Antibody side chains at a mixed polar and nonpolar site on an acyl carrier protein

A surface that mixes exposed hydrocarbon with carboxylates poses a chemical problem: a binder must cover the nonpolar groups without stripping water from charges it cannot pair. The site examined here, on an acyl carrier protein from Prevotellaceae, was of this kind, with two helical stretches and a loop placing aliphatic side chains among acidic and polar ones. All structures and binding changes came from computational prediction, and none was measured in the laboratory.

The target sequence was: MERKELTEKVKECIKSSLSDVKAVDELNDDTPLIAEDGETGLFDNSLCVLEVTSGLVTEFEVDPAIFKKESFKNVATLVDTIEEALGKK

The starting antibody Fv was: VH: DVKLQESGGGSVKLGGSLKLSCVVSGFTFSSHVMSWVRQTPEKRLELVAVIIIKTSFAYYPDNVKGRFTISRDNAENTLYLQMSSLKSEDTALYYCARLNRKDLSFEYWGQGTSVTVSS VL: DIQLTQSPASLAVSLGQRATISCRASQSVSFKGKQQLHWYQHKPGQPPKLLIKYASTLVSGVPARFSGSGSGTDFTLNIHPVEEEDTATYYCQHFYIPDDTFGGGTKLEIK

Computed backbone of the complex, before any changes:
């Protein structure tokens, strides 16, 4: 799967996983998810992480253990995590 | 008419194991985020575990991660907490609670089940 | 991790007076102008009860003598006038990533 296509599928999965929880604006590759110091990220609580991880595991059939805190820095790092996992299948 | 009833508490030795249950009624269990919250003897409230509706994915704070497992049986309307490697600081009153997934408030709570960990 | 410090640990207030309970977060719990903080009342022998959402929004059915205020790191629960039935421990809770934790509690007694 081409990275551009993977990125769009990840963005759609984030949106659908959070659709009942919060409004999700347009997502870019550098959109922060879990905030670092001085930033505001899309995920404002631990449930966002759980909901999105569950959606990604379902969509891509990956091992949930591949996801670490650093995977959720921004959209691009989340895509990196999934791309690596799919390459090892 | 929302009802949550915990059971399975008791006395257990250090390093021991115990499984708690929470039977629910008055709502569609399979469509709600559930949690365990405990009150310590010092009267502190501590989140223990949260489980989402679609998978076995769970959140655990660091002090119980790897020792506790939350699970659910949607067919039996029952939430579980499997506790292992119990420590004295795990002595508490354990509540089953329904979490509001939009604001993360704990909307409904049971009466609690007591766990005592002794040497 | 974000720590919540409640003060005082306990207080005794005369019937009809004002009780003021503080909750201080080690880091801001504000997200897009909404304070990610709730207040609970816990009476002996009963489960905890949600009083206030998002620092200041009173939950339906909670008496108007309860109010909440604050933003960022400093939050206050006020009870005025205090009544006999308000004898309880009061907790703040934050739900900002990576944590979802409670403050240490403030025990209120009516003297």
């Amino acid at each position: 799967m081409e990275r551009k296509e993977l990125t769009e599928k990840v963005k759609e999965c984030i949106k659908s996983s959070l659709s009942d929880v919060k409004a999700v604006d347009e997502l870019n590759d550098d959109t922060p998810l879990i905030a670092e110091d001085g930033e505001t990220g899309l995920f404002d609580n631990s449930l966002c992480v759980l909901e999105v991880t569950s959606g990604l595991v379902t969509e891509f059939e990956v091992d949930p253990a591949i996801f670490k805190k650093e995977s959720f820095k921004n959209v691009a790092t989340l895509v990196d995590t999934i791309e690596e996992a799919l390459g090892k299948k | 008419d929302v009802k949550l009833q915990e059971s399975g508490g008791g006395s257990v030795k250090l390093g021991g194991s115990l499984k708690l249950s929470c039977v629910v009624s008055g709502f569609t269990f399979s469509s709600h985020v559930m949690s365990w919250v405990r009150q310590t003897p010092e009267k502190r409230l501590e989140l223990v575990a949260v489980i989402i509706i679609k998978t076995s994915f769970a959140y655990y704070p660091d002090n119980v991660k790897g020792r506790f497992t939350i699970s659910r049986d949607n067919a039996e309307n029952t939430l579980y907490l499997q506790m292992s490697s119990l420590k004295s600081e795990d002595t508490a009153l354990y509540y089953c609670a329904r979490l509001n997934r939009k604001d993360l408030s704990f909307e409904y709570w049971g009466q609690g089940t007591s766990v005592t960990v002794s040497s | 991790d974000i720590q919540l410090t409640q003060s005082p640990a306990s207080l005794a207030v005369s019937l009809g007076q004002r009780a003021t309970i503080s909750c201080r977060a080690s880091q801001s719990v504000s997200f897009k102008g909404k304070q990610q903080l709730h207040w609970y009342q816990h009476k002996p022998g009963q489960p905890p009860k949600l009083l206030i959402k998002y620092a200041s929004t009173l939950v339906s059915g909670v008496p108007a003598r309860f109010s909440g205020s604050g933003s960022g790191t400093d939050f206050t629960l006020n009870i005025h006038p205090v009544e006999e039935e308000d004898t309880a421990t009061y907790y703040c809770q934050h739900f900002y990533i990576p944590d979802d934790t409670f403050g240490g509690g403030t025990k209120l007694e009516i003297k």

Antibody residues are marked HC (heavy chain) or LC (light chain) and numbered sequentially along each chain; residues without a prefix belong to the target. In the starting model, HC I52, HC F57 and HC Y59 gathered around L50, HC R101 formed salt bridges with D20 and E51, and LC F31 and LC I97 lay against the loop. Each mutant was built on, and compared with, the current lead, initially this design.

The mutant HC K102E + LC Q36F + LC I97P was strongly disfavored by the calculation. In the parent, LC I97 in CDR-L3 had rested on I34, N45 and S46 and shared a main-chain hydrogen bond with D44, while HC K102 had grazed D20 and V21, and LC Q36 had grazed D44. Proline lacks an amide hydrogen, and glutamate near D20 risks repulsion, but the mutant could not be placed reliably and the cause remained open.

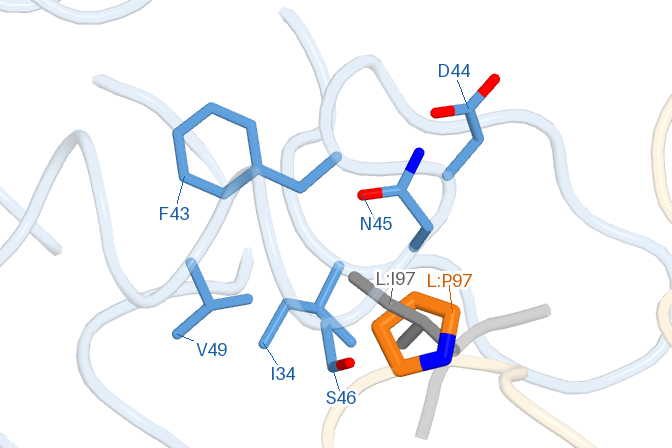
LC I97P near I34, D44, N45 and S46, with the old side chain in gray, the new one in orange and target residues in blue. Each close-up shows one of several predicted models, with close polar atoms joined by dashes; the text counts only contacts that most of the models share.

HC I52F + HC R101H + LC I97L was predicted to bind worse. Histidine is shorter than arginine and mostly neutral, so it would be unlikely to preserve the salt bridges to D20 and E51. The other mutations reshaped side chains that had met L50 and the loop. This model was also too uncertain to assign new contacts.

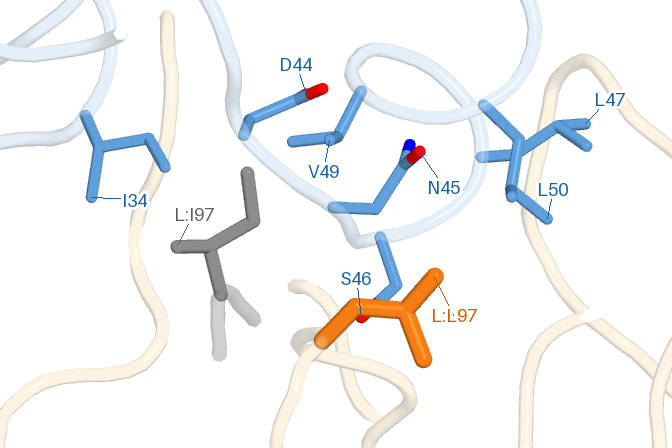
LC I97L, laid onto the earlier pose, near I34, D44, N45 and S46.

With LC K32S alone, predicted affinity increased. The CDR-L1 lysine had made no lasting contact, whereas serine hydrogen-bonded to the backbone of L33, A35 and F43. A small hydroxyl group can probably approach this loop more closely than a long cation. The antibody also shifted: HC R101 and HC K102 reached V21, while HC I52 left L50 and HC F57 left T53 and P64. This mutant became the current lead.

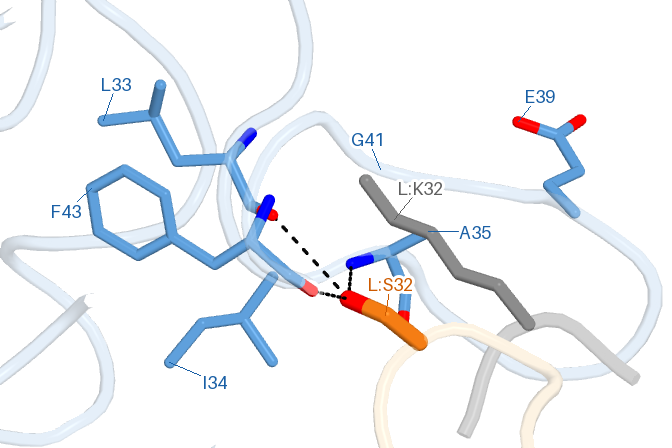
LC K32S near L33, A35 and F43, with the old binder laid onto the new pose.

HC D103S + LC S32K + LC I97L was computed to be unfavorable. The restored lysine gave up the serine's hydrogen bonds and lay near the like charge of K22. Leucine at LC 97 kept a main-chain bond to S46, and HC 103 lost only a marginal contact with N45. Given the preceding single mutant, the lysine was the likeliest cause.

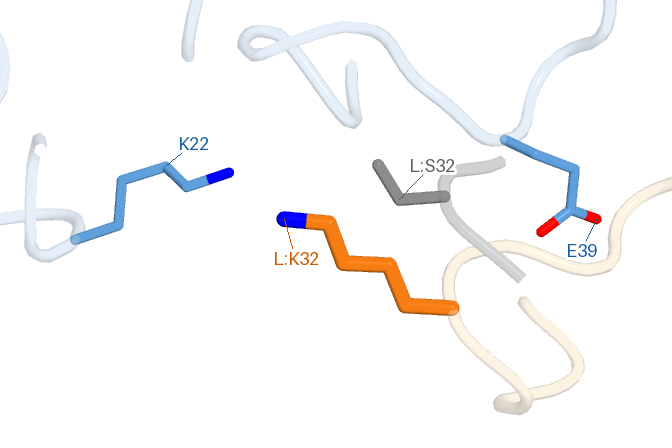
LC S32K near K22 and E39, with the old binder laid onto the new pose.

Predicted affinity decreased sharply with HC L104Y + LC F95W. The tyrosine covered N45 and L47 as leucine had, and the tryptophan gained contact with S46 and L47. Elsewhere, however, HC R101 lost its hold on D20 and V21, and HC Y59 left L50. Enlarging both residues beside L47 may have displaced their neighbors, though their effects could not be separated.

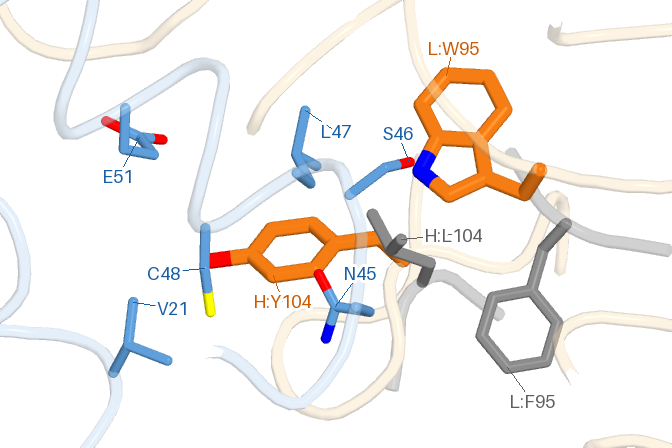
HC L104Y + LC F95W around N45, S46 and L47.

The single mutation LC F31K was predicted to bind much worse. In the current lead, the phenyl ring had spread across I34, F43, D44 and N45; lysine touched only D44. The pose moved, and HC K102 lost its contacts with V21 and N45. Despite the nearby acids, a positive charge appeared to be a poor substitute for a broad nonpolar face.

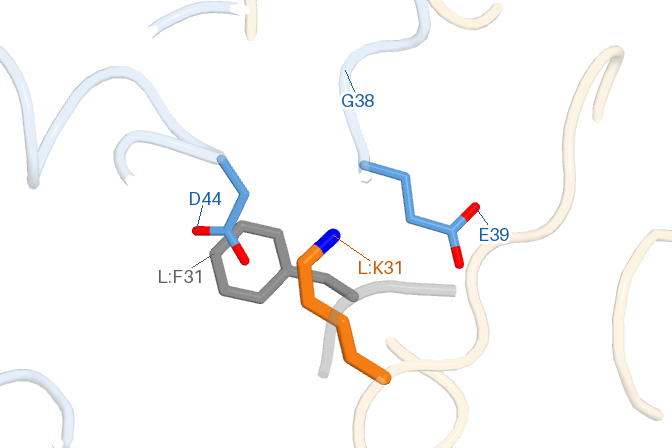
LC F31K near E39 and D44, with the old binder laid onto the new pose.

HC I52L + LC F31W was favored by the calculation. Tryptophan retained the phenylalanine's partners, extended to S46 and V49, and hydrogen-bonded to the backbone of F43 and D44. An indole offers both a wider ring and an NH donor, which plausibly suited this loop. In CDR-H2, leucine settled against L50 and E51 where isoleucine had been only loosely engaged, and HC K54 gained bonds to S19 and D20. Either mutation could have contributed, and both were carried forward.

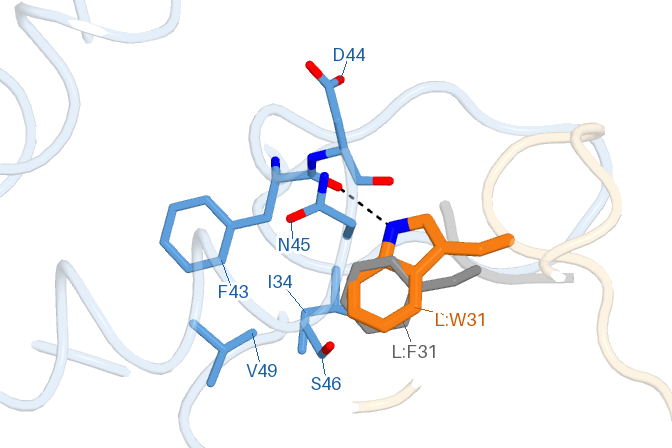
LC F31W among I34, F43, D44, N45, S46 and V49.

HC T55H + HC R101M + HC L104F was computed to be highly unfavorable. Histidine lost the threonine's hydrogen bond to S54 and met G55 instead. Methionine stayed on L47 but removed a cation from an acidic neighborhood, while phenylalanine lay on S46 and L50 rather than N45 and L47. The antibody shifted and HC K102 lost its bond to N45, so the damage may have had several sources.

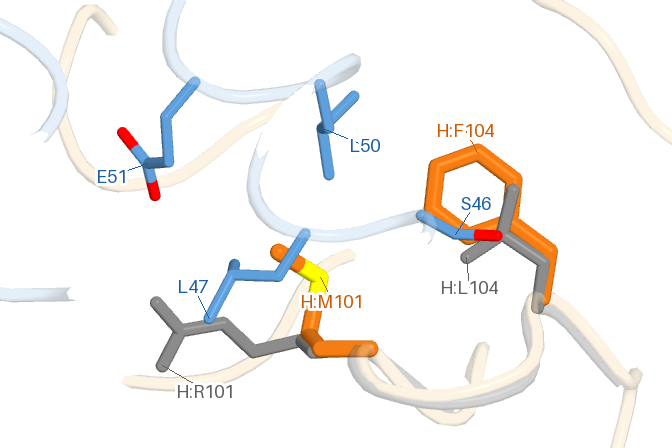
HC R101M + HC L104F near S46, L47, L50 and E51, with the old binder laid onto the new pose.

For HC Y59R + HC R101K + LC I97G, predicted affinity was essentially unchanged. Arginine gave up the tyrosine's close contact with L50, and glycine removed the isoleucine's contacts with S46, L47 and L50. Lysine at HC 101, however, bonded to the backbone of D20 and, through its own main chain, to N45. Gains and losses may have canceled, and the current lead was retained.

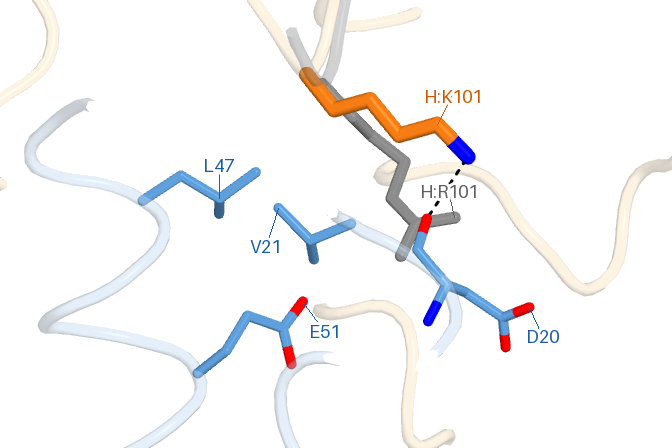
HC R101K near D20, V21, L47 and E51.

HC L104T + LC Y96E was predicted to bind better. Threonine kept the contact with N45 but released L47, and glutamate lay against S46 as tyrosine had. The visible gains were elsewhere: LC F95 reached L47, and HC R101 and HC K102 reached V21, although HC K54 lost its salt bridge to D20. Smaller side chains may have let the CDR3 loops seat more closely. The pair entered the current lead together.

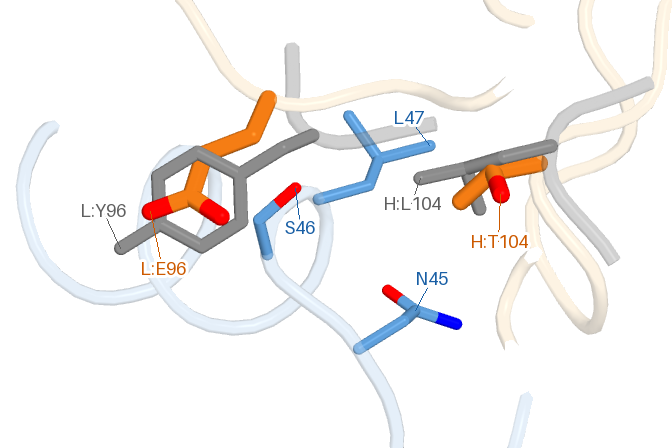
HC L104T + LC Y96E beside N45, S46 and L47.

HC F57R was computed to be about neutral. Nonpolar contact with S54 and V57 was exchanged for hydrogen bonds to S54 and T58. This stretch of helix offers both hydroxyl and methyl groups, which may explain why either chemistry served. Phenylalanine was kept.

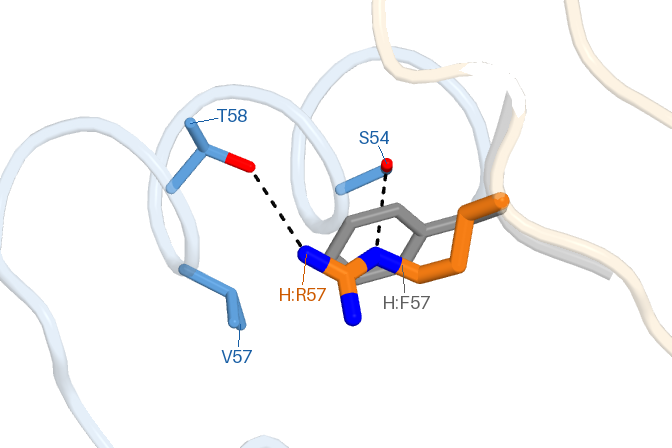
HC F57R beside S54, V57 and T58.

The calculation strongly disfavored HC L99K + LC F95W + LC E96D. Leucine in CDR-H3 had leaned on L47, whereas lysine found no stable partner. Tryptophan still covered L47 and L50 but lacked the main-chain bond to S46 made by LC F95, and the shorter aspartate only brushed S46. Trading a nonpolar contact for an unpaired charge was a plausible cost, and LC F95W had now appeared in two poorly rated mutants, though never alone.

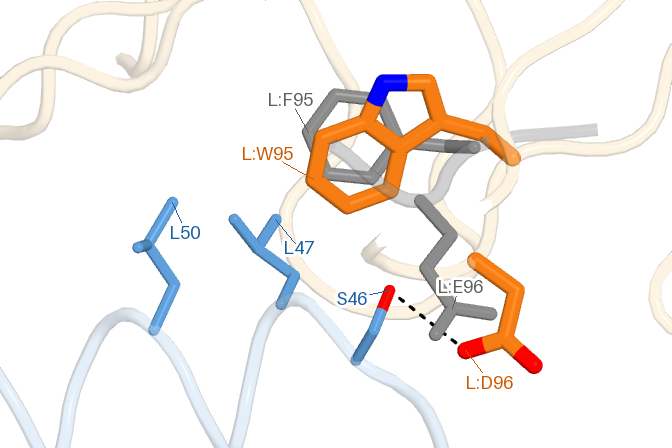
LC F95W + LC E96D near S46, L47 and L50.

Predicted affinity decreased with LC Q36F + LC I97P. The glutamine in CDR-L1 had been hydrogen-bonded to the backbone of D44; phenylalanine could not replace that bond and rested on N45. Proline removed only a glancing contact with L50. The lost hydrogen bond was the more evident explanation, although HC contacts were also rearranged.

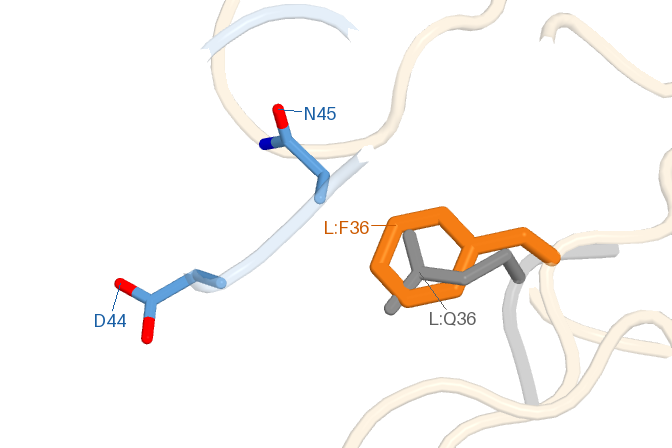
LC Q36F beside D44 and N45.

HC V33T, in CDR-H1, was computed to be unfavorable. Valine had sat at the margin of L47 and E51, and the similarly sized threonine formed a hydrogen bond to E51. The contacts therefore did not explain the result. One possibility is that the bond failed to repay the cost of removing water from both polar groups.

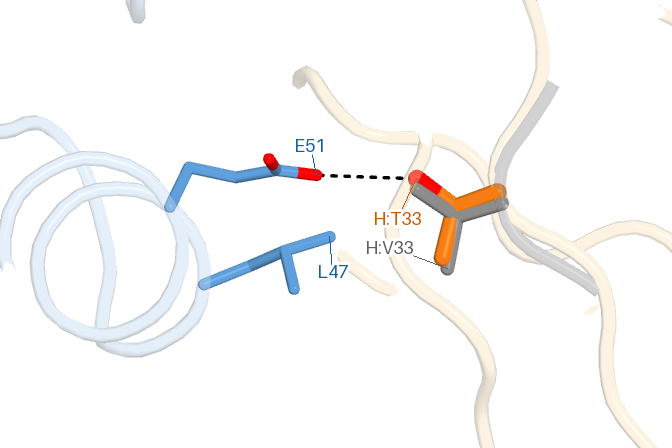
HC V33T near L47 and E51.

With HC I53Y + LC I97P + LC D99G, predicted affinity increased. Isoleucine in CDR-H2 had scarcely reached E51, whereas tyrosine hydrogen-bonded to D20. HC K54 also met S17 and regained its salt bridge to D20, while HC Y59 left L50. Proline only skimmed S46, and neither residue at LC 99 held a contact, though glycine removed a negative charge from the binder of an acidic target. Tyrosine offered the most direct explanation but was not tested alone. All three were adopted, showing that proline at LC 97 could be accommodated in this background.

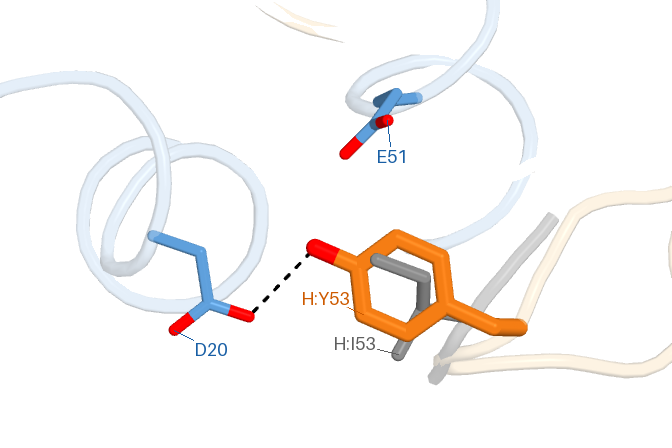
HC I53Y near D20 and E51.

HC V33M + HC K102T + LC W31N was predicted to bind far worse. Asparagine made a hydrogen bond to the backbone of D44 but surrendered the indole's broad coverage of the loop, and LC S32 and LC Q36 lost their own bonds there. Threonine released V21, while methionine added contact with L47 and E51. The earlier result with LC F31K suggested that removing the ring was a major cause.

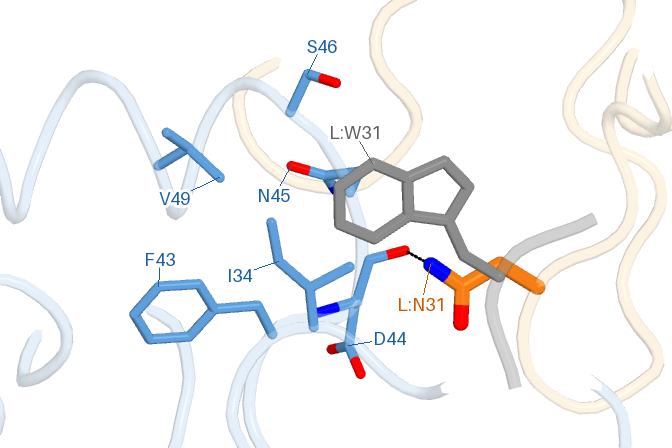
LC W31N among I34, F43, D44, N45, S46 and V49.

The best design overall carried HC I52L + HC I53Y + HC L104T and LC F31W + LC K32S + LC Y96E + LC I97P + LC D99G. It was predicted to bind far better than the starting antibody, and its interface was modelled with confidence.

Its sequence was: VH: DVKLQESGGGSVKLGGSLKLSCVVSGFTFSSHVMSWVRQTPEKRLELVAVILYKTSFAYYPDNVKGRFTISRDNAENTLYLQMSSLKSEDTALYYCARLNRKDTSFEYWGQGTSVTVSS VL: DIQLTQSPASLAVSLGQRATISCRASQSVSWSGKQQLHWYQHKPGQPPKLLIKYASTLVSGVPARFSGSGSGTDFTLNIHPVEEEDTATYYCQHFEPPGDTFGGGTKLEIK

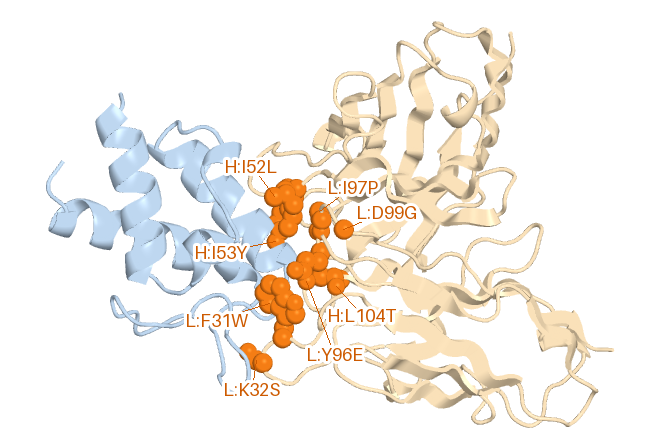
The final complex, with the target in pale blue, the binder in pale orange and side chains that differ from the start as orange spheres.

Taken together, the predictions favored an aromatic ring at LC 31, tryptophan in the best design, spanning I34, F43 to S46 and V49. Beside it, a small serine at LC 32 and glutamine at LC 36 bonded to the loop's backbone. L47 and L50 were covered by moderately sized nonpolar residues at HC 52, HC 99 and LC 95, with a compact threonine at HC 104. Around D20 and V21, the favored design placed tyrosine at HC 53 and cations at HC 54, HC 101 and HC 102. HC T55 bonded to S54, and HC 57 accepted phenylalanine or arginine.

The clearest things to avoid, according to the single mutants, were lysine at LC 31 or LC 32 and threonine at HC 33. Combined mutants argued more tentatively against larger aromatics at HC 104 and LC 95, a charge at HC 99, phenylalanine at LC 36, and loss of the CDR-H3 cations.